The target is a DUF3127 domain-containing protein from Bacteroidota.

Target sequence: MSFEVKGKLIFIGEVQTGQGRNGEWRKREFVIETQDTYPKQICFLLWNDKVELLDSCELNDIVQVRFQLASREYNGRWYTDATAYALQRRSMQEQDYVPATEQDDFPAGAAFTDDSEEELPF

Starting binder sequence: SGFREKVEPVFDRSEEKYKGNKKIVSLLDFFYAYLLSLKEEIGDPAAALEGMLTMARANAVDYPELARELERDLRAALAQ

Computed backbone of the complex, before any changes:
């Protein structure tokens, strides 16, 4: 199952590393703040080569995040991981683009649901 | 011996078994990184394994045998 959310990039964490099989494994946190009346802060993780998605981003960029959710239980508590697999810089004003399809009305309807991409969060 | 030394051979064997499948190899890299990172964070080997297995089931839907094999072999490796 895959999700999307848009928000302002308010925190970019340092790359954390550890000893992996053929080099280091990597992970990196980032936080977005949603841009509605009651903003929410959401923390995501990127893994391995996906940590590089943040290299082209700066604080205060508006980004759209594609991610998966899964939870695990530990000592009677539930912890949820939000694992990002795509980041796309956006303008707050560009989210609407579809309407003035003035010309060929139905050119790209199929690309919206890319299930294969959603199953590879790394 | 240590946690990493117990689990790494399981991932070594699984990667060798599936070396021709780039999607599975990518999943194995993710599961290994997740497992080691979680173990470092919470310290409890059994809980780290259970957390990783939950992620494996969620992210390897197309490869259910991979998740089952990892579960069996990792549980055996950590029980010794």
């Amino acid at each position: 199952m895959s999700f999307e959310v848009k928000g302002k990039l308010i925190f970019i964490g340092e790359v954390q590393t550890g000893q992996g099989r053929n080099g280091e494994w990597r992970k990196r946190e980032f936080v977005i703040e949603t841009q509605d009346t009651y903003p929410k802060q959401i923390c995501f993780l990127l893994w391995n080569d996906k940590v590089e998605l943040l290299d082209s981003c700066e604080l205060n960029d508006i980004v759209q995040v594609r991610f998966q959710l899964a939870s695990r239980e530990y000592n009677g508590r539930w912890y949820t991981d939000a694992t990002a697999y795509a980041l796309q810089r956006r303008s707050m004003q560009e989210q609407d683009y579809v309407p003035a399809t003035e010309q060929d009305d139905f050119p790209a309807g199929a690309a919206f649901t890319d299930d294969s991409e959603e199953e590879l969060p790394f | 011996s240590g946690f990493r030394e117990k689990v790494e051979p399981v991932f070594d064997r699984s990667e060798e078994k599936y070396k021709g499948n780039k999607k599975i190899v990518s999943l194995l890299d993710f599961f290994y990184a997740y497992l080691l990172s979680l173990k470092e964070e919470i310290g409890d080997p059994a809980a780290a394994l259970e957390g990783m297995l939950t992620m494996a089931r969620a992210n390897a839907v197309d490869y259910p045998e991979l998740a089952r094999e990892l579960e069996r072999d990792l549980r055996a490796a950590l029980a010794q």

All structures and binding effects described here were computed, and none was observed in an experiment.

The first mutant combined L38F and D44F. The binder's Leu38, in helix 2, had rested against the target's Arg72, and its loop residue Asp44 against the target's Tyr74. The pair ranked worse than the starting design, which remained the working design. The mutant could not be placed reliably on the target. Either phenylalanine may have been too bulky for its site.

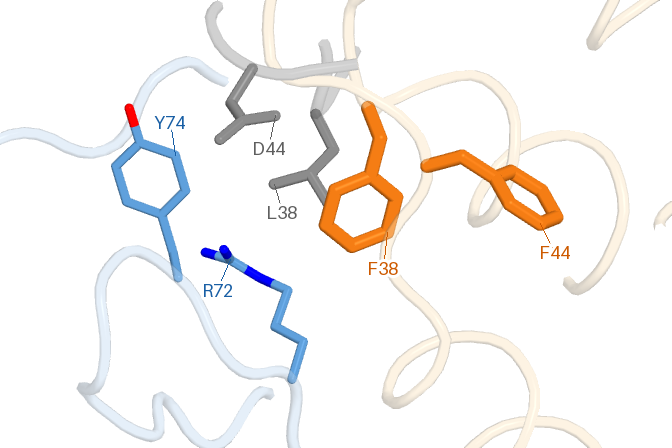
L38F and D44F are shown with the target's Arg72 and Tyr74, with old side chains in gray, new ones in orange and target residues in blue. Here and below, any dashes link polar atoms that lie close in one sampled model; the text goes by what most predictions agree on, which may be fewer bonds.

A33L enlarged a helix 2 alanine that lay against the target's Trp25 and Trp47. It was predicted to bind more weakly and was dropped. Its binding arrangement was uncertain, but a methyl group probably let the helix approach the tryptophans more closely than leucine could.

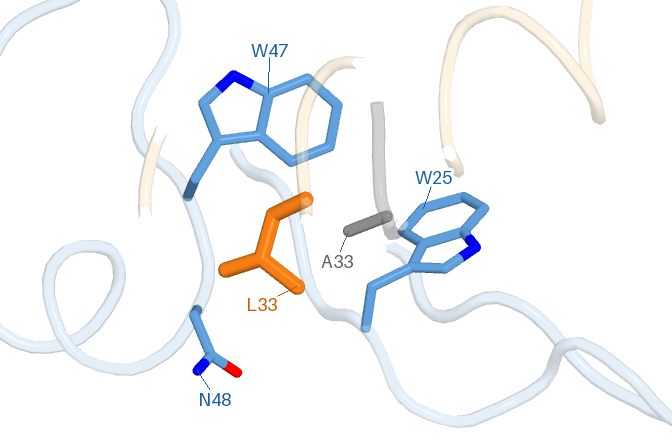
A33L is shown with the target's Trp25, Trp47 and Asn48.

One helical turn along, S37G removed a side chain that touched the same tryptophans and hydrogen-bonded to the target's Lys27. This was expected to hurt, so serine stayed. No dependable model of the complex emerged. Glycine cannot supply the hydroxyl and tends to loosen helices, and either effect could have mattered.

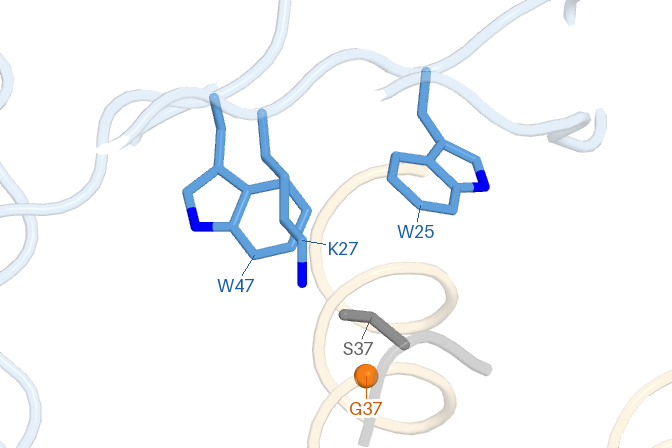
S37G is shown with the target's Trp25, Lys27 and Trp47.

In helix 1, E8N replaced a glutamate that only grazed the target's Arg21. The mutant ranked better and became the working design. Asn8 settled against Arg21, and the binder's Arg4 gained a hydrogen bond to the target's Gln19. The shorter, neutral side chain may have fitted beside the arginine more easily, with the binder's Asp12 and Glu15 already supplying negative charge.

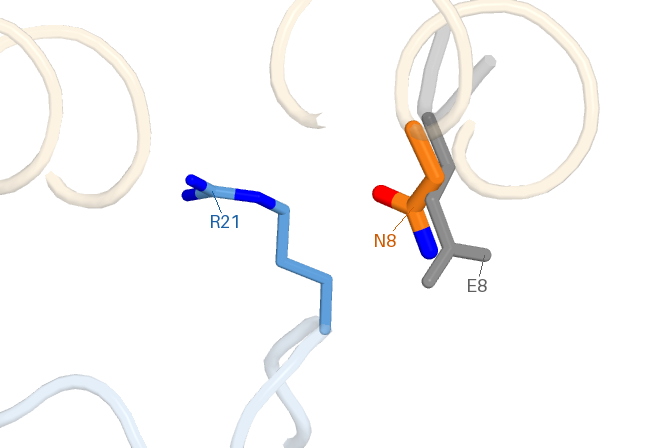
E8N is shown with the target's Arg21.

F30M and A33S came together in helix 2, where Phe30 had contacted the target's Trp47 and Phe122, and Ala33 its Trp25 and Trp47. Weaker binding was predicted, and neither was kept. The mutant's position on the target was unresolved. Losing an aromatic ring or adding a hydroxyl could each have disturbed this largely nonpolar patch.

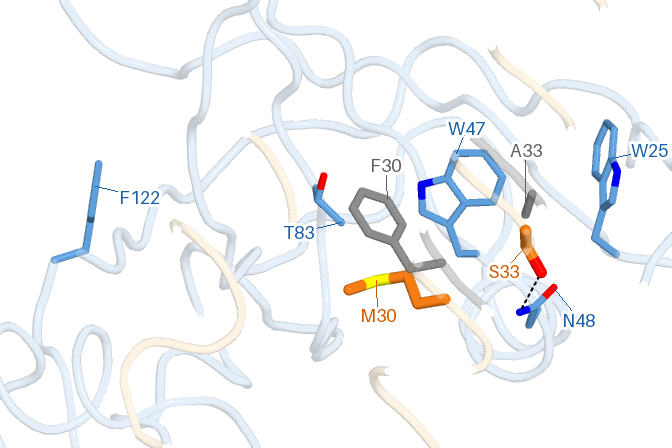
F30M and A33S are shown with the target's Trp25, Trp47, Asn48, Thr83 and Phe122.

The next mutant carried F11I and K22E. Phe11, in helix 1, had leaned on the target's Arg21, while Lys22, in helix 2, had no lasting target contact. It ranked far worse and was discarded. Its placement was too uncertain to assign contacts. Isoleucine lacks the flat ring that suits an arginine, but the charge reversal at position 22 could also have contributed, particularly given the target's acidic tail.

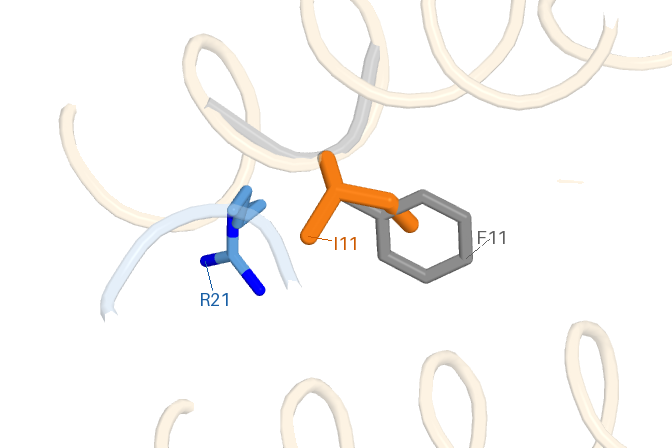
F11I is shown with the target's Arg21, with the mutant laid onto the earlier design's pose.

L36M and D62L changed a helix 2 leucine touching the target's Trp25 and a helix 3 aspartate without a stable target contact. Together they were expected to help, and both were carried forward. Met36 stayed against Trp25, and Leu62 brushed the target's Ser116 and Glu117. The binder's Arg4 lost its hydrogen bond to the target's Gln19, and its Lys23 lost contact with the target's Leu120. Methionine's flexibility or the removal of a negative charge near the acidic tail might have outweighed those losses.

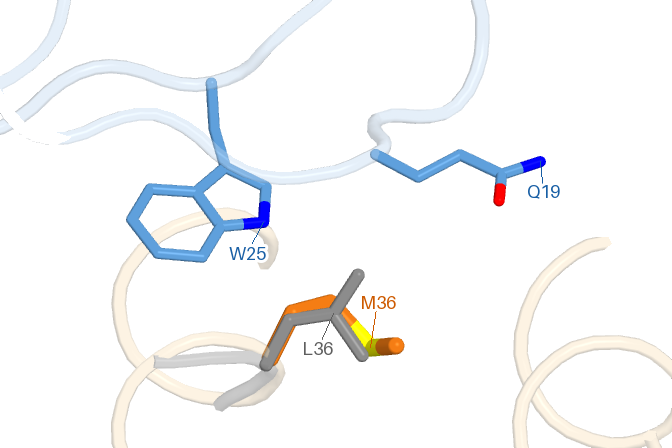
L36M is shown with the target's Gln19 and Trp25.

E15Q and L27F were then tried together. Glu15, in helix 1, had formed a salt bridge with the target's Arg21, and Leu27, in helix 2, had met the target's Phe122. The mutant was predicted to bind more weakly and was set aside. Gln15 hardly reached Arg21, while Phe27 maintained the Phe122 contact. The binder's Asn59 gained a hydrogen bond to the target's Gln68, but its Asp29 lost a backbone hydrogen bond to the target's Asn48. The missing salt bridge was a plausible cause, though the larger residue at 27 could not be excluded.

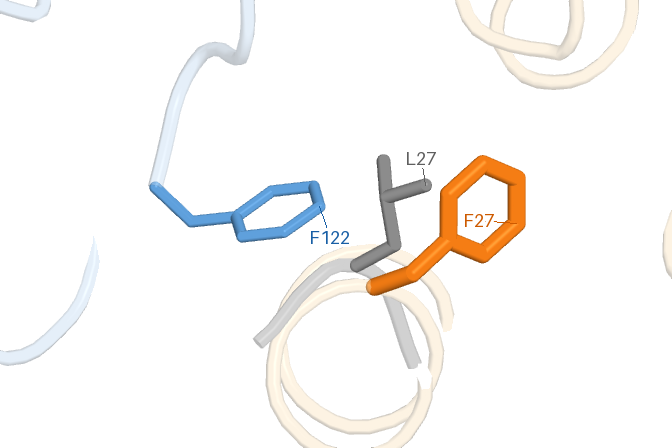
L27F is shown with the target's Phe122.

K39L and T54V replaced a helix 2 lysine with no consistent target contact and a helix 3 threonine that skimmed the target's Ser71. The combination ranked better and became the working design. Leu39 still had no regular partner, and Val54 touched Ser71 just as lightly, so the contacts did not explain the gain. The more hydrophobic residues may have helped the binder's own helices fit together.

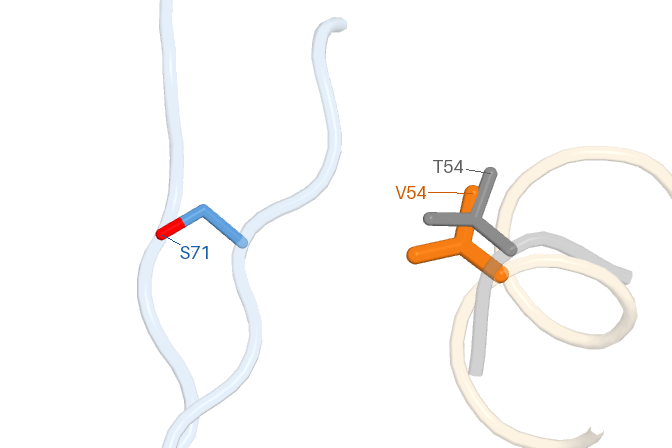
T54V is shown with the target's Ser71.

E40K reversed the charge of a helix 2 residue in glancing contact with the target's Gly18 and Trp25. The mutation was expected to hurt and was not retained. Lys40 only brushed the target's Thr17. The binder's Ser26 gained contact with the target's Phe122, while its Met55 lost contact with the target's Asp81. Glutamate may have been better suited to the neighborhood of the target's positively charged Lys27, although no direct pairing appeared.

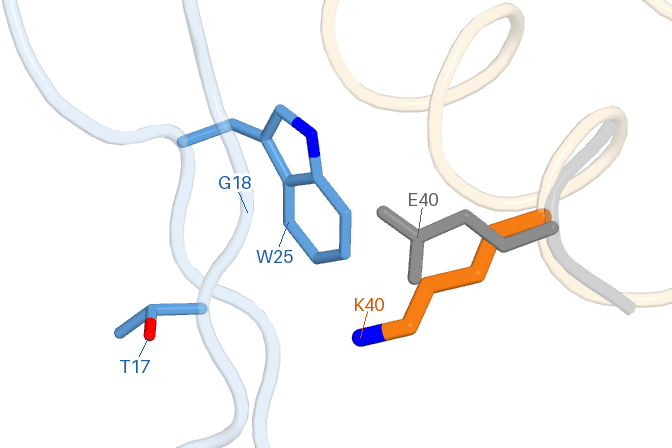
E40K is shown with the target's Thr17, Gly18 and Trp25.

F30L was paired with A47M. In the working design, Phe30 lay against the target's Trp47 and Thr83, and Ala47, in helix 3, against its Tyr74. This mutant ranked worse, and both original residues stayed. Leu30 touched Trp47 and Phe122, and Met47 still met Tyr74, but the binder's Met55 came away from the target's Ala70 and Asp81. A smaller side chain at 30 or a larger one at 47 may have changed how helix 3 sat on the target's strands.

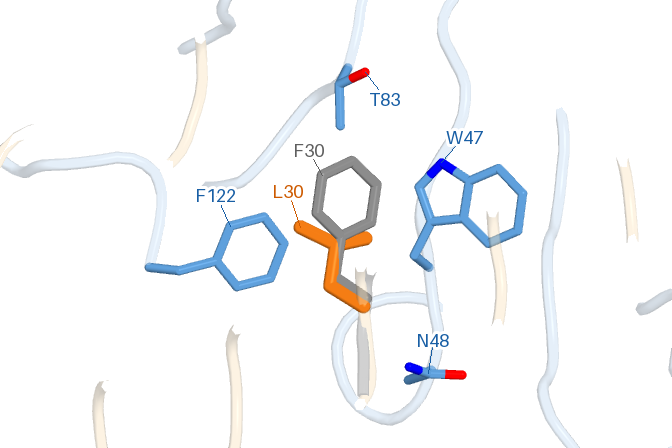
F30L is shown with the target's Trp47, Asn48, Thr83 and Phe122.

L38Q put a polar side chain in place of the leucine resting on the target's Arg72. Much weaker binding was predicted, so leucine remained. Gln38 did hydrogen-bond to Arg72, and the binder's Glu41 gained a salt bridge with the target's Lys27, but these did not compensate. Arginine has a hydrocarbon stem as well as a charged tip, and a snug nonpolar neighbor probably suited it here. The earlier mutant containing Phe38 was consistent with shape mattering too.

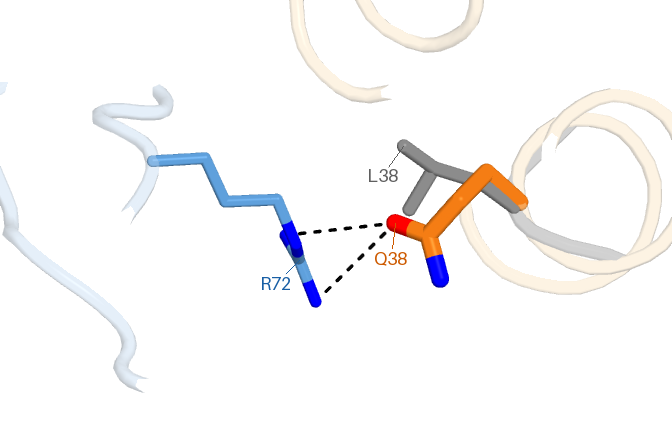
L38Q is shown with the target's Arg72.

Y34V and L62A shortened two side chains. Tyr34, in helix 2, had contacted the target's Trp47 and Asp81 and hydrogen-bonded to its Arg72 and Asp81, whereas Leu62 had no persistent target contact at this stage. The pair was expected to hurt and was dropped. Val34 retained only Trp47, Ala62 found no steady partner, and the binder's Met55 lost the target's Ala70. Losing tyrosine's reach and hydroxyl was the likelier explanation, though that mutation was not tested alone.

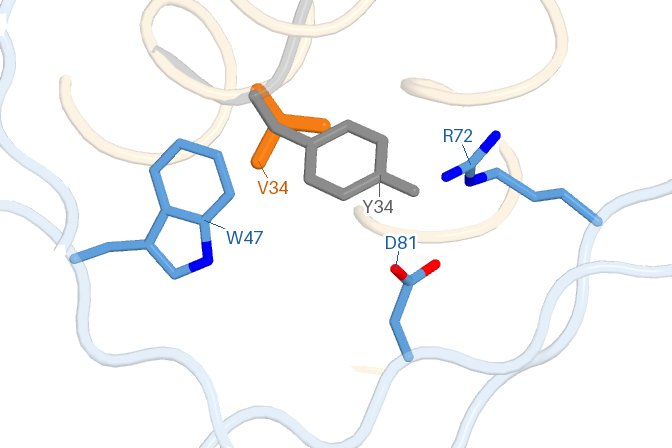
Y34V is shown with the target's Trp47, Arg72 and Asp81.

L35G removed a helix 2 side chain that made no sustained contact with the target. The mutant was predicted to bind more tightly and became the working design. Gly35 made no such contact either, leaving the gain unexplained by the interface. Although glycine usually destabilizes a helix, here it may have relieved crowding within the binder.

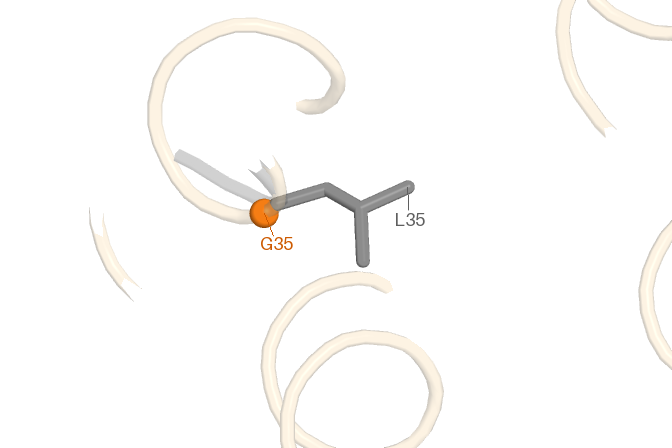
L35G is shown with no target residue close enough to be drawn.

D29N neutralized a helix 2 aspartate that had a salt bridge with the target's Arg21 and a backbone hydrogen bond with its Asn48. The ranking was essentially unchanged, and Asp29 was kept. Asn29 preserved the hydrogen bond but gave up the salt bridge. That charge pair seemed dispensable, perhaps because the binder's Asp12 and Glu15 could also pair with Arg21.

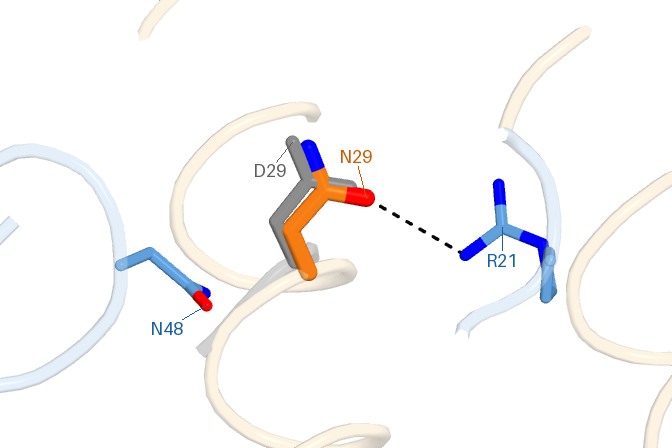
D29N is shown with the target's Arg21 and Asn48.

In helix 3, A58P replaced an alanine lying just within reach of the target's Gln68 and Ala70. It ranked far worse and was discarded. Pro58 had no stable target contact, and the binder's Met55 lost its contact with the target's Asp81. Proline cannot donate the backbone hydrogen bond that a helix needs, so it probably distorted this stretch.

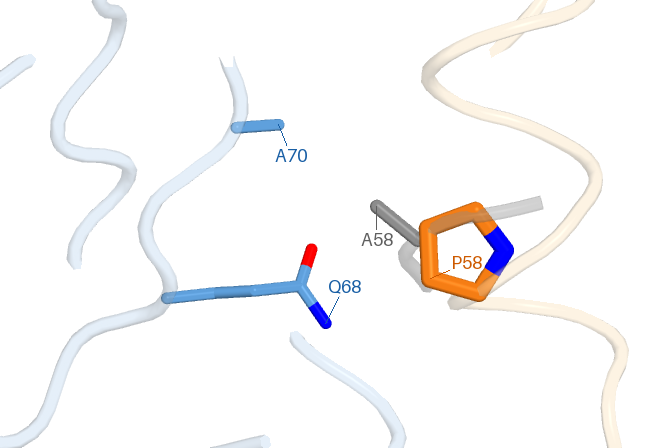
A58P is shown with the target's Gln68 and Ala70.

I42T and D44S altered the end of helix 2 and the following loop, where both old residues touched the target's Tyr74. The mutant was predicted to bind more weakly and was not carried forward. Ser44 still met Tyr74, but Thr42 no longer did, although the binder's Tyr34 gained a close contact with the target's Arg72. Reduced nonpolar cover for the Tyr74 ring was a likely cost, and Asp44 may also have helped shape the loop.

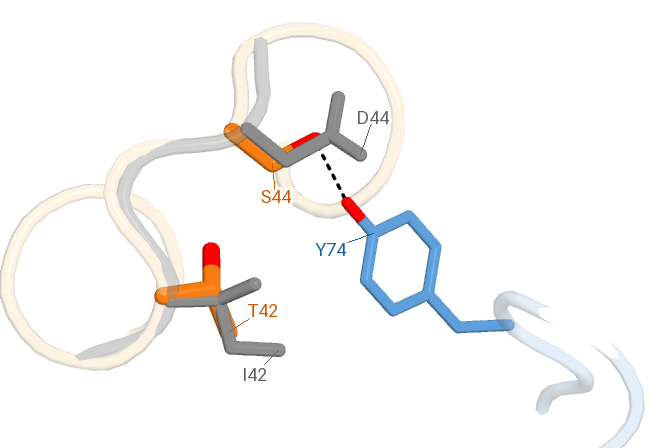
I42T and D44S are shown with the target's Tyr74, with the old binder laid onto the new pose.

V61E introduced a charge at a helix 3 position that had no regular contact with the target. It was expected to help and entered the working design. Glu61 lightly touched the target's Met1, while the binder's Asn8 regained contact with the target's Arg21 and its Val54 came against the target's Arg72. Glutamate favors helices and tolerates exposure better than valine, so the benefit may have come from a better-seated binder more than from the faint Met1 contact.

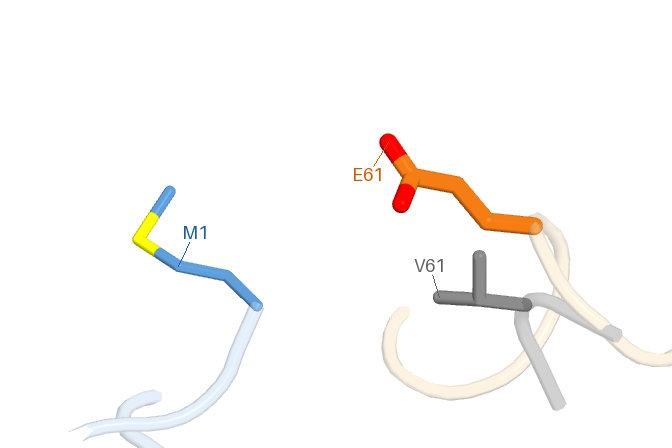
V61E is shown with the target's Met1, with the old binder laid onto the new pose.

E40W placed a large aromatic residue where glutamate had skimmed the target's Gly18 and Trp25. The mutant ranked worse, and Glu40 stayed. Trp40 found no lasting target contact, although the binder's Glu41 gained a salt bridge with the target's Lys27. As with E40K, removing the negative charge may have been the cost, and the added ring found nothing on the target to offset it.

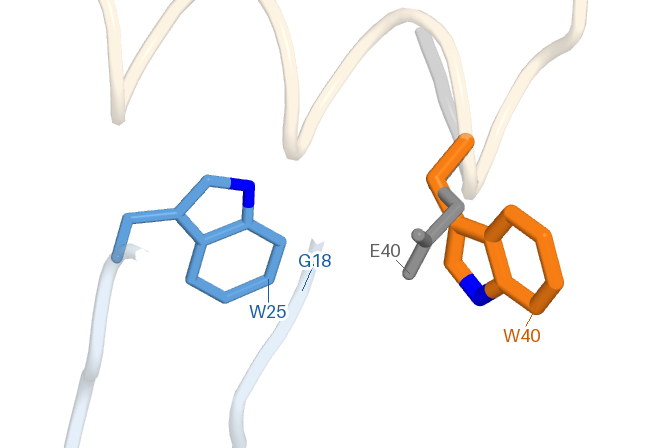
E40W is shown with the target's Gly18 and Trp25.

The best design overall carried E8N, L35G, L36M, K39L, T54V, V61E and D62L. It ranked far better than the starting design, and its interface was modelled with confidence.

Final binder sequence: SGFREKVNPVFDRSEEKYKGNKKIVSLLDFFYAYGMSLLEEIGDPAAALEGMLVMARANAELYPELARELERDLRAALAQ

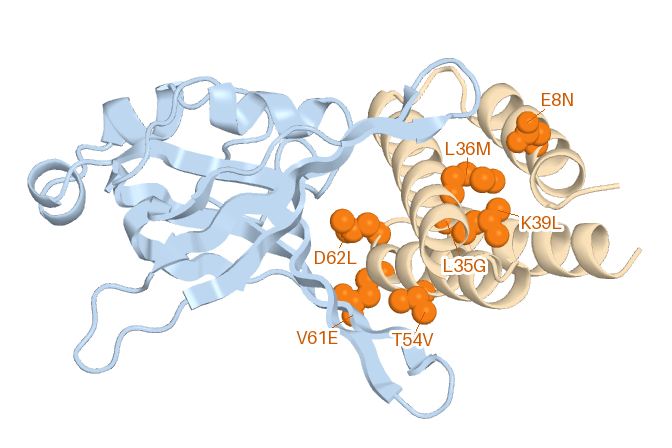
The final complex is shown with the target in pale blue, the binder in pale orange and the side chains that differ from the start as orange spheres.

The predictions favored a binder whose helix 2 fitted closely over the target's Trp25 and Trp47, with a small alanine at binder position 33 and a serine at 37 that could reach the target's Lys27. Leu38 provided a nonpolar partner for the target's Arg72. Evidence from paired mutations also supported the binder's aromatic Phe30 against the target's Trp47, Thr83 and Phe122, and its Tyr34, whose hydroxyl could bond to the target's Arg72 and Asp81.

Around that center, the favored design met the target's Arg21 with Asn8, the ring of Phe11 and the acidic Asp12 and Glu15, while the charge at binder position 29 appeared optional. It surrounded the target's Tyr74 with Ile42, Asp44 and Ala47, and used an unbroken helix 3 to bring Met55 onto the target's Ala70 and Asp81. Near the target's acidic tail, it had the binder's Leu27 against Phe122 and its Leu62 against Leu120.

The predictions argued against extra bulk at binder position 33, glycine at 37, polar glutamine at 38, lysine or tryptophan at 40, and proline at 58. New hydrogen bonds and salt bridges did not by themselves improve a design. The favored route was to preserve the closely fitted center and adjust the edges of the interface and the binder's own structure.